Biochemist: The surface this nanobody covers on the archaeal large ribosomal subunit protein eL31 takes in helices, a strand and adjoining loops.

The target sequence is: MERVYTVPLGRAWNAQGYRRSEKAMTLLKEFTKRHMKPTEIVIDTAVNEAIWARGIYKPPRKIRVKMTRDGEGVVTVTMAEGEG

The starting nanobody is: QLQLQESGPGLVKPSETLSLTCTVSGGSVIGRLIALGWIRQPPGKGLEWIGHIFSSGKTVYEPSLENRVTISVDTSKNQFSLKLSSVTAADTAVYYCARYDAKKSSEHRGQGTLVTVSS

How should I read the comparisons?

Structural biologist: Every structure and outcome here is computed, and none comes from a binding measurement. Each variant is built on the running best and compared with it. Numbering is sequential along each chain, not by an antibody scheme.

Biochemist: Take phenylalanine 54 to arginine in CDR2, with lysine 103 to glutamine in CDR3.

Structural biologist: Phe54 rests against the target's Glu49 and Trp52, and the backbone of Lys103 hydrogen-bonds to target Lys29. The variant scores below the start. It has no reliably modelled pose, and neither substitution can be blamed alone.

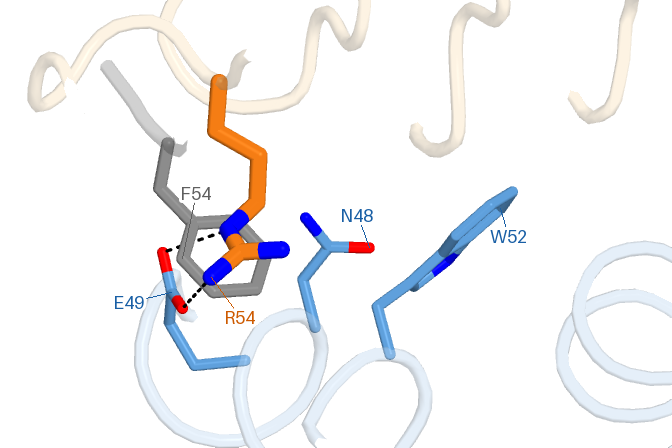
Phenylalanine 54 to arginine, with the old side chain gray, the new one orange, and target Asn48, Glu49 and Trp52 blue. Throughout, dashed lines are the polar contacts of just the one model drawn; the text goes by what most predictions agree on, which may be fewer bonds.

Biochemist: What about alanine 35 to valine, in CDR1?

Structural biologist: Ala35 makes no consistent contact with the target. Predicted affinity increases greatly, and this becomes the running best. Valine reaches target Trp52, so its extra methyl groups probably fill a gap beside that ring.

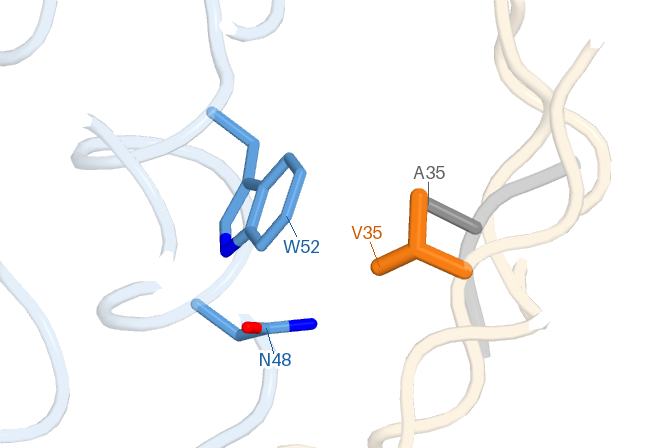
Alanine 35 to valine, with target Asn48 and Trp52.

Biochemist: And alanine 102 to glycine, in CDR3?

Structural biologist: Ala102 hydrogen-bonds through its backbone to target Lys29. The substitution is predicted to be beneficial and is carried forward. Glycine makes the same bond, so contacts don't explain the gain; perhaps the loop settles more easily without the methyl group.

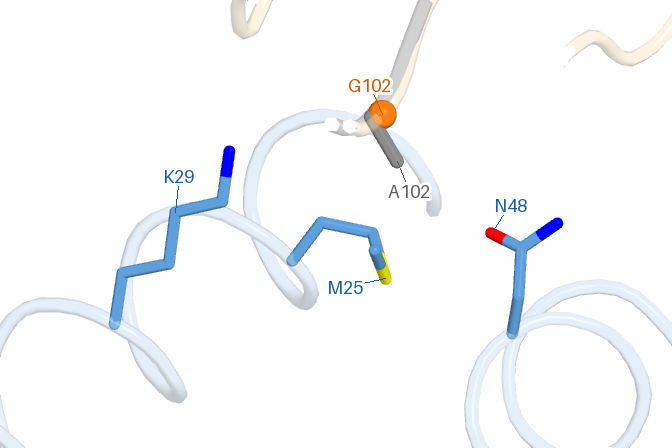
Alanine 102 to glycine, with target Met25, Lys29 and Asn48.

Biochemist: In the same loop, how does tyrosine 100 to leucine fare?

Structural biologist: Tyr100 lies against target Trp52 and Ile56. The modelled interface deteriorates sharply. Leucine keeps only the Trp52 contact, and the binder's Val35 loses its own contact with that tryptophan, suggesting that the flat ring supports neighbouring packing.

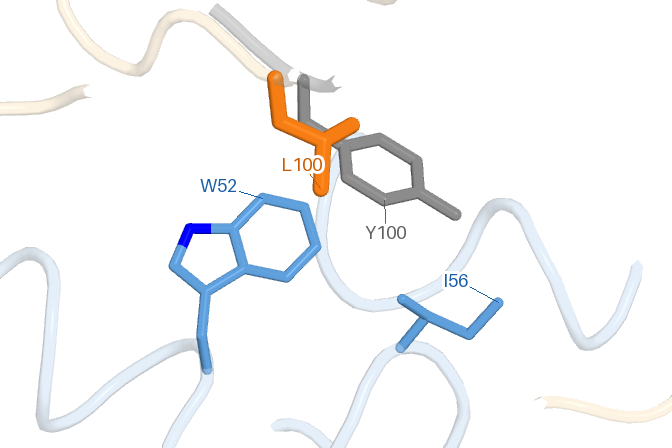
Tyrosine 100 to leucine, with target Trp52 and Ile56.

Biochemist: What does phenylalanine 54 to serine do?

Structural biologist: It removes the ring that meets target Glu49 and Trp52, and predicted affinity decreases. Serine touches and hydrogen-bonds to Glu49, while the binder's Arg32 gains a salt bridge to target Asp44. These polar gains apparently cannot replace aromatic contact with Trp52.

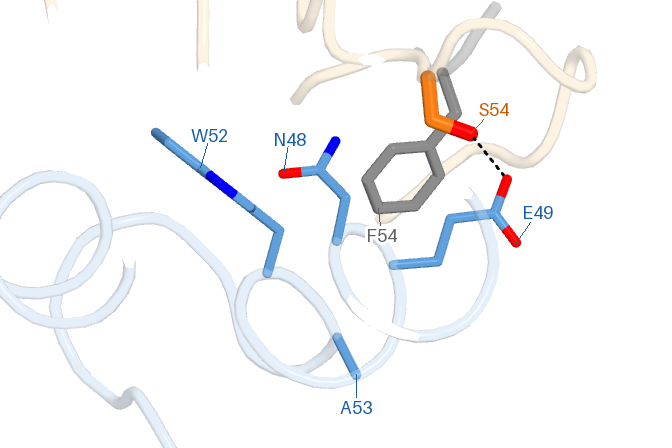
Phenylalanine 54 to serine, with target Asn48, Glu49, Trp52 and Ala53.

Biochemist: And histidine 52 to glycine, also in CDR2?

Structural biologist: The binder's His52 hydrogen-bonds to the backbone of target Trp52 and nestles against that residue and Gly55. This variant scores below the running best. Glycine holds no lasting contact, and although framework Trp49 now touches target Trp52, that seems insufficient compensation.

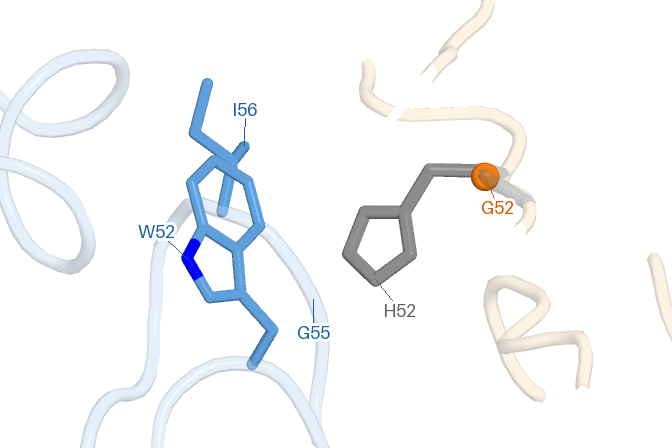
Histidine 52 to glycine, with target Trp52, Gly55 and Ile56.

Biochemist: How about phenylalanine 54 to lysine?

Structural biologist: Phe54 sits against target Trp52 and the negatively charged Glu49. Lysine is predicted to be strongly deleterious. The pose is too uncertain to assign contacts, but the result fits a need for the ring that a complementary charge cannot meet.

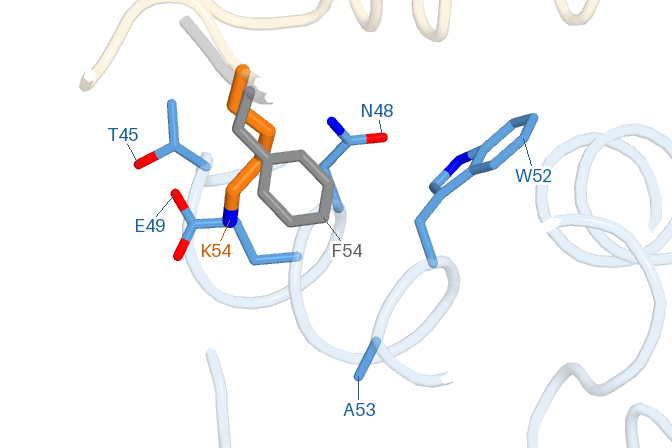
Phenylalanine 54 to lysine, laid onto the earlier design's pose, with target Thr45, Asn48, Glu49, Trp52 and Ala53.

Biochemist: Consider leucine 33 to threonine, in CDR1, together with lysine 103 to tyrosine.

Structural biologist: Leu33 touches target Ile43, Thr45 and Asn48; Lys103 has its backbone bond to target Lys29. The modelled interface improves, and both substitutions join the running best. Thr33 meets target Met25, Ile43 and Asn48, while Tyr103 keeps the bond. The binder's Arg32 shifts from target Ile43 and Thr45 to Val42, and framework Trp49 replaces Leu47 in bonding to target Tyr57. The nanobody may sit better, but this pair alone cannot apportion credit.

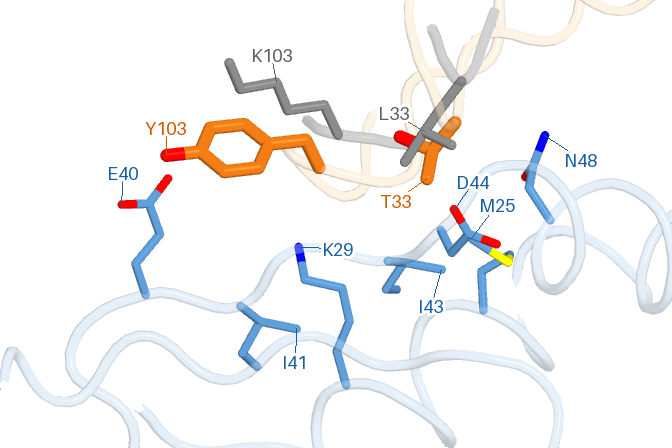
Leucine 33 to threonine and lysine 103 to tyrosine, with target residues including Met25, Lys29, Ile43 and Asn48.

Biochemist: What follows from tyrosine 103 to leucine?

Structural biologist: Tyr103 holds target Lys29 through its backbone. The substitution is predicted to be neutral, so tyrosine stays. Leucine keeps that bond and adds contact with target Ile41 and Ile43, but the binder's Gly102 loses its bond to Lys29; gains and losses may cancel.

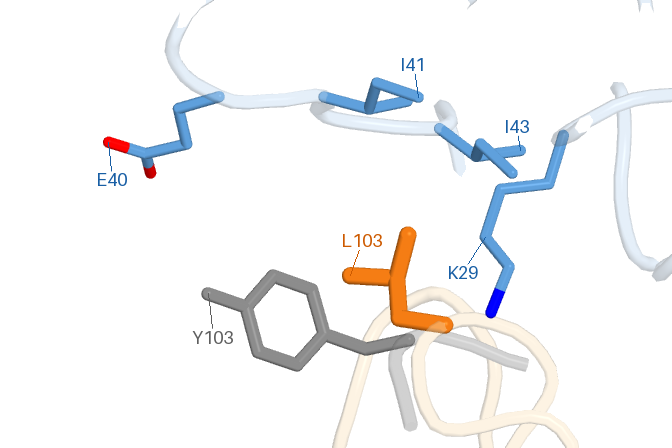
Tyrosine 103 to leucine, with target Lys29, Glu40, Ile41 and Ile43.

Biochemist: And tyrosine 100 to histidine?

Structural biologist: In the running best, Tyr100 leans on target Trp52. Predicted affinity is essentially unchanged, and tyrosine is retained. Histidine makes the same contact, suggesting that another flat ring can serve.

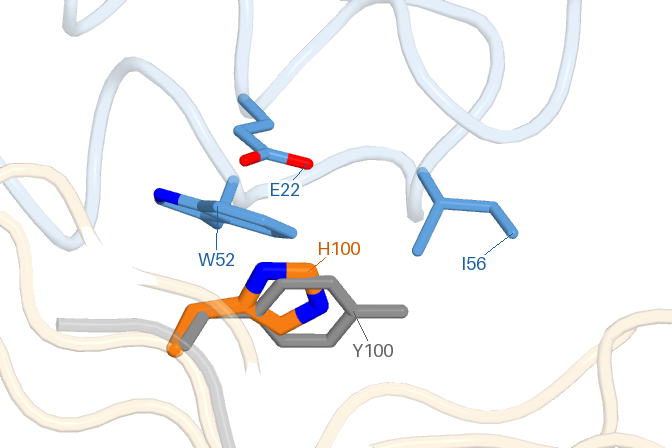
Tyrosine 100 to histidine, with target Glu22, Trp52 and Ile56.

Biochemist: What of lysine 104 to arginine, in CDR3?

Structural biologist: Lys104 only grazes target Lys29. The variant scores about level with the running best and is not adopted. Arginine is equally peripheral, which probably explains the indifference.

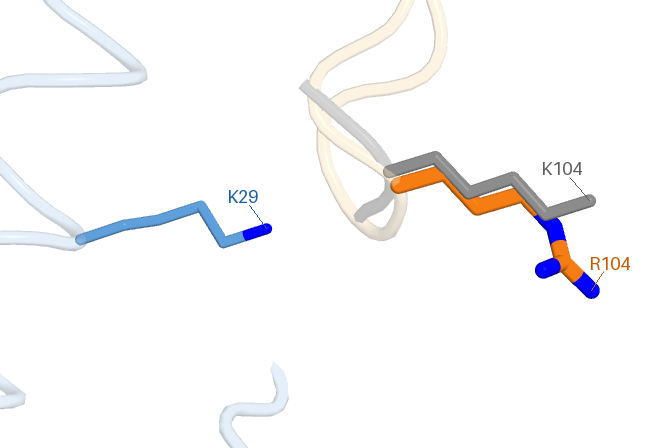
Lysine 104 to arginine, with target Lys29.

Biochemist: How does tyrosine 100 to arginine compare?

Structural biologist: It replaces the ring beside target Trp52, and predicted affinity decreases steeply. Arginine still touches Trp52, so contacts alone give no explanation. A flexible, charged chain may fit this spot less well than an aromatic ring.

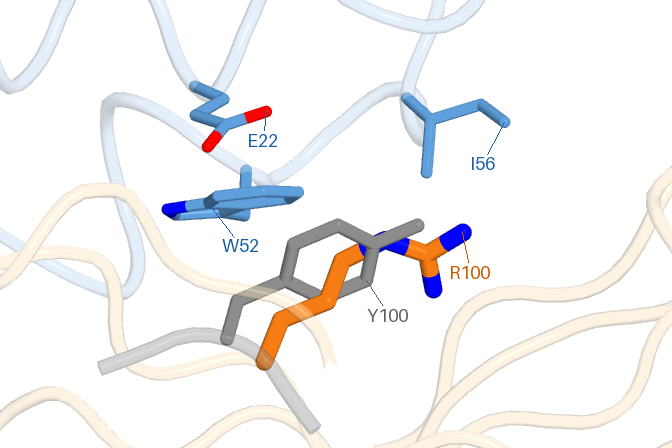
Tyrosine 100 to arginine, with target Glu22, Trp52 and Ile56.

Biochemist: Suppose arginine 32 to tyrosine, in CDR1, accompanies tyrosine 100 to asparagine.

Structural biologist: Arg32 contacts target Val42, and Tyr100 target Trp52. The pair is predicted to be deleterious. Both contacts persist, but the binder's Glu107 now lies near target Glu22. Charge repulsion or the lost ring at 100 could contribute, though neither substitution is isolated.

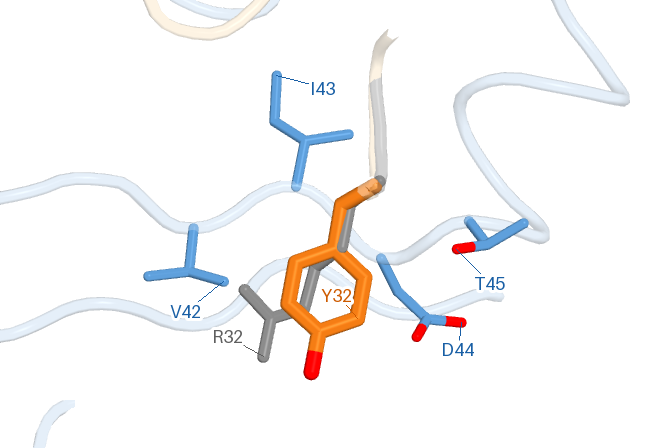
Arginine 32 to tyrosine, with target Val42, Ile43, Asp44 and Thr45.

Biochemist: What happens with threonine 33 to leucine alone?

Structural biologist: Thr33 touches target Met25, Ile43 and Asn48. With leucine back, the modelled interface deteriorates. The Met25 contact disappears, as does framework Trp49's bond to target Tyr57. Because Tyr103 remains, this isolates a benefit of threonine, whose smaller, polar side chain probably fits better beside target Asn48.

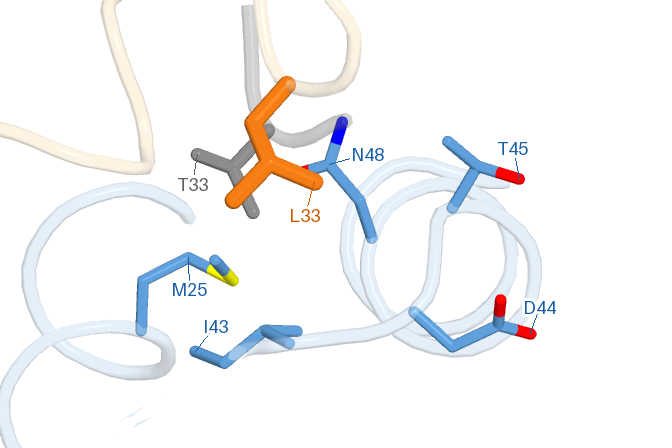
Threonine 33 to leucine, with target Met25, Ile43, Asp44, Thr45 and Asn48.

Biochemist: And histidine 52 to valine?

Structural biologist: His52 bonds to the backbone of target Trp52 and contacts both it and Gly55. The variant scores far below the running best. Valine merely brushes target Trp52 and Ile56. Like glycine, it lacks a ring and side-chain hydrogen bonding, the likely cost in both cases.

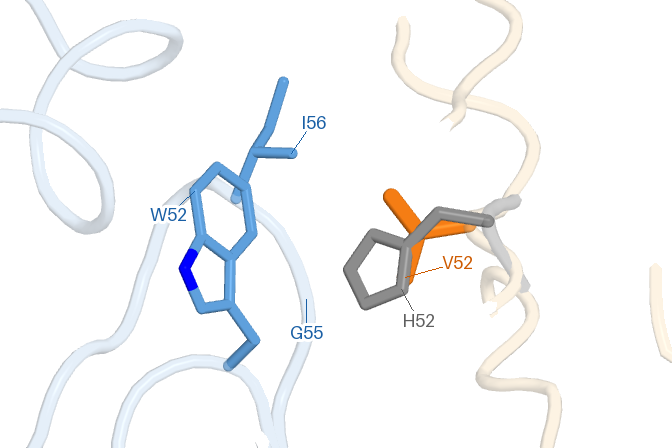
Histidine 52 to valine, with target Trp52, Gly55 and Ile56.

Biochemist: What does valine 35 to isoleucine give?

Structural biologist: Val35 sits against target Trp52. Predicted affinity decreases with isoleucine, although it keeps that contact and also reaches target Asn48. The extra carbon may crowd a space that valine already fills.

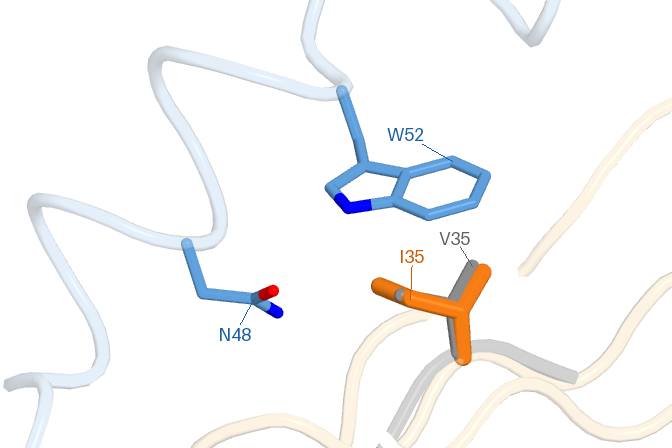
Valine 35 to isoleucine, with target Asn48 and Trp52.

Biochemist: Take valine 35 to serine with valine 60 to tyrosine, the latter in CDR2.

Structural biologist: Val35 touches target Trp52, and Val60 target Ala53 and Arg54. Together the substitutions are predicted to be severely deleterious. No dependable pose emerges, so lost nonpolar contact at 35 and excess bulk at 60 are only possibilities.

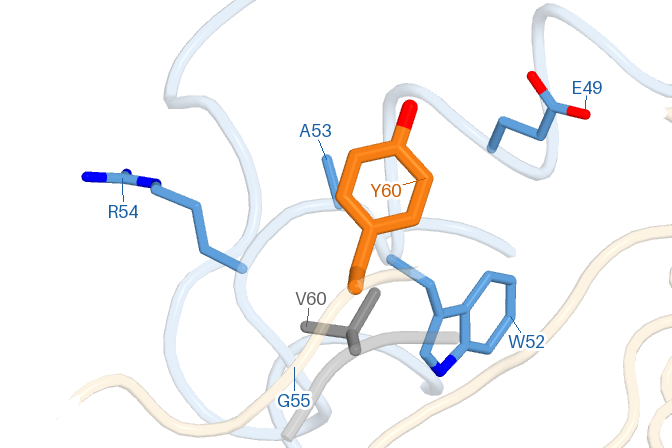
Valine 60 to tyrosine, with target Glu49, Trp52, Ala53, Arg54 and Gly55.

Biochemist: How about tyrosine 103 to lysine?

Structural biologist: Tyr103 has the backbone bond to target Lys29. Predicted affinity hardly moves, and tyrosine stays. Lysine preserves the bond, so the side chain seems unimportant, pointing to Thr33 as the source of the earlier paired gain.

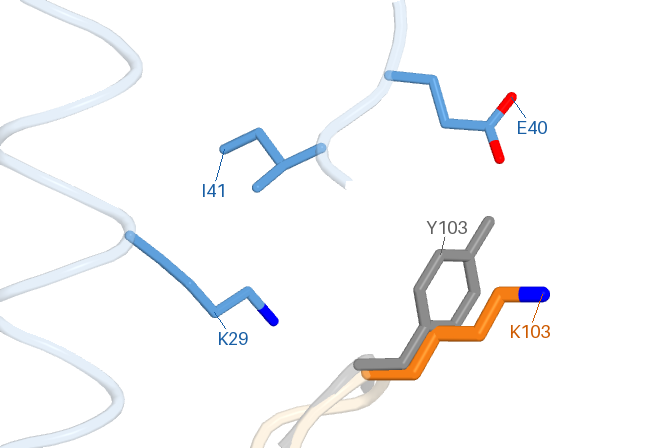
Tyrosine 103 to lysine, with target Lys29, Glu40 and Ile41.

Biochemist: And glycine 102 to alanine?

Structural biologist: Gly102 also bonds through its backbone to target Lys29. Here the modelled interface deteriorates greatly. Alanine loses that bond and touches target Met25, while the binder's Thr33 loses Met25 and its Trp49 loses the bond to target Tyr57. The methyl group may act as a wedge.

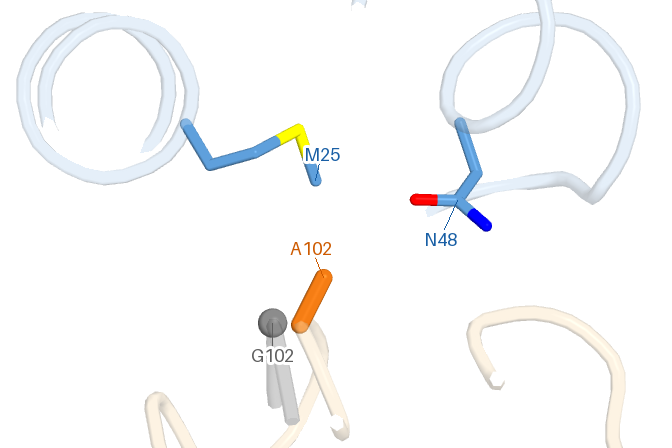
Glycine 102 to alanine, with target Met25 and Asn48.

Biochemist: Which design is best overall?

Structural biologist: The one carrying Thr33, Val35, Gly102 and Tyr103. It scores far above the start, and its interface is modelled with confidence.

Its sequence is: QLQLQESGPGLVKPSETLSLTCTVSGGSVIGRTIVLGWIRQPPGKGLEWIGHIFSSGKTVYEPSLENRVTISVDTSKNQFSLKLSSVTAADTAVYYCARYDGYKSSEHRGQGTLVTVSS

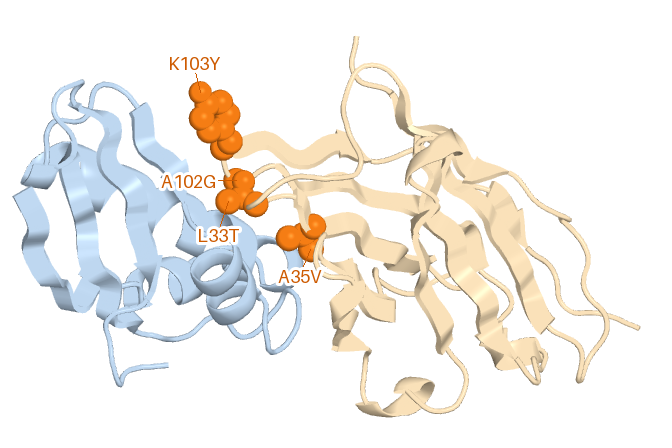
The whole final complex, with the target pale blue, the binder pale orange and side chains that differ from the start as orange spheres.

Biochemist: So what does this target want from a binder?

Structural biologist: The predictions favor surrounding target Trp52 with valine at binder position 35, a hydrogen-bonding histidine at 52, phenylalanine at 54 and a flat ring, tyrosine or histidine, at 100. Near target Met25 they favor small residues, threonine at 33 and glycine at 102, with the CDR3 backbone and Ser105 bonding to target Lys29. Binder position 103 tolerates varied side chains, and 104 accepts lysine or arginine. The predictions argue against removing the rings at 52, 54 or 100, going smaller or larger than valine at 35, and adding bulk at 33 or 102.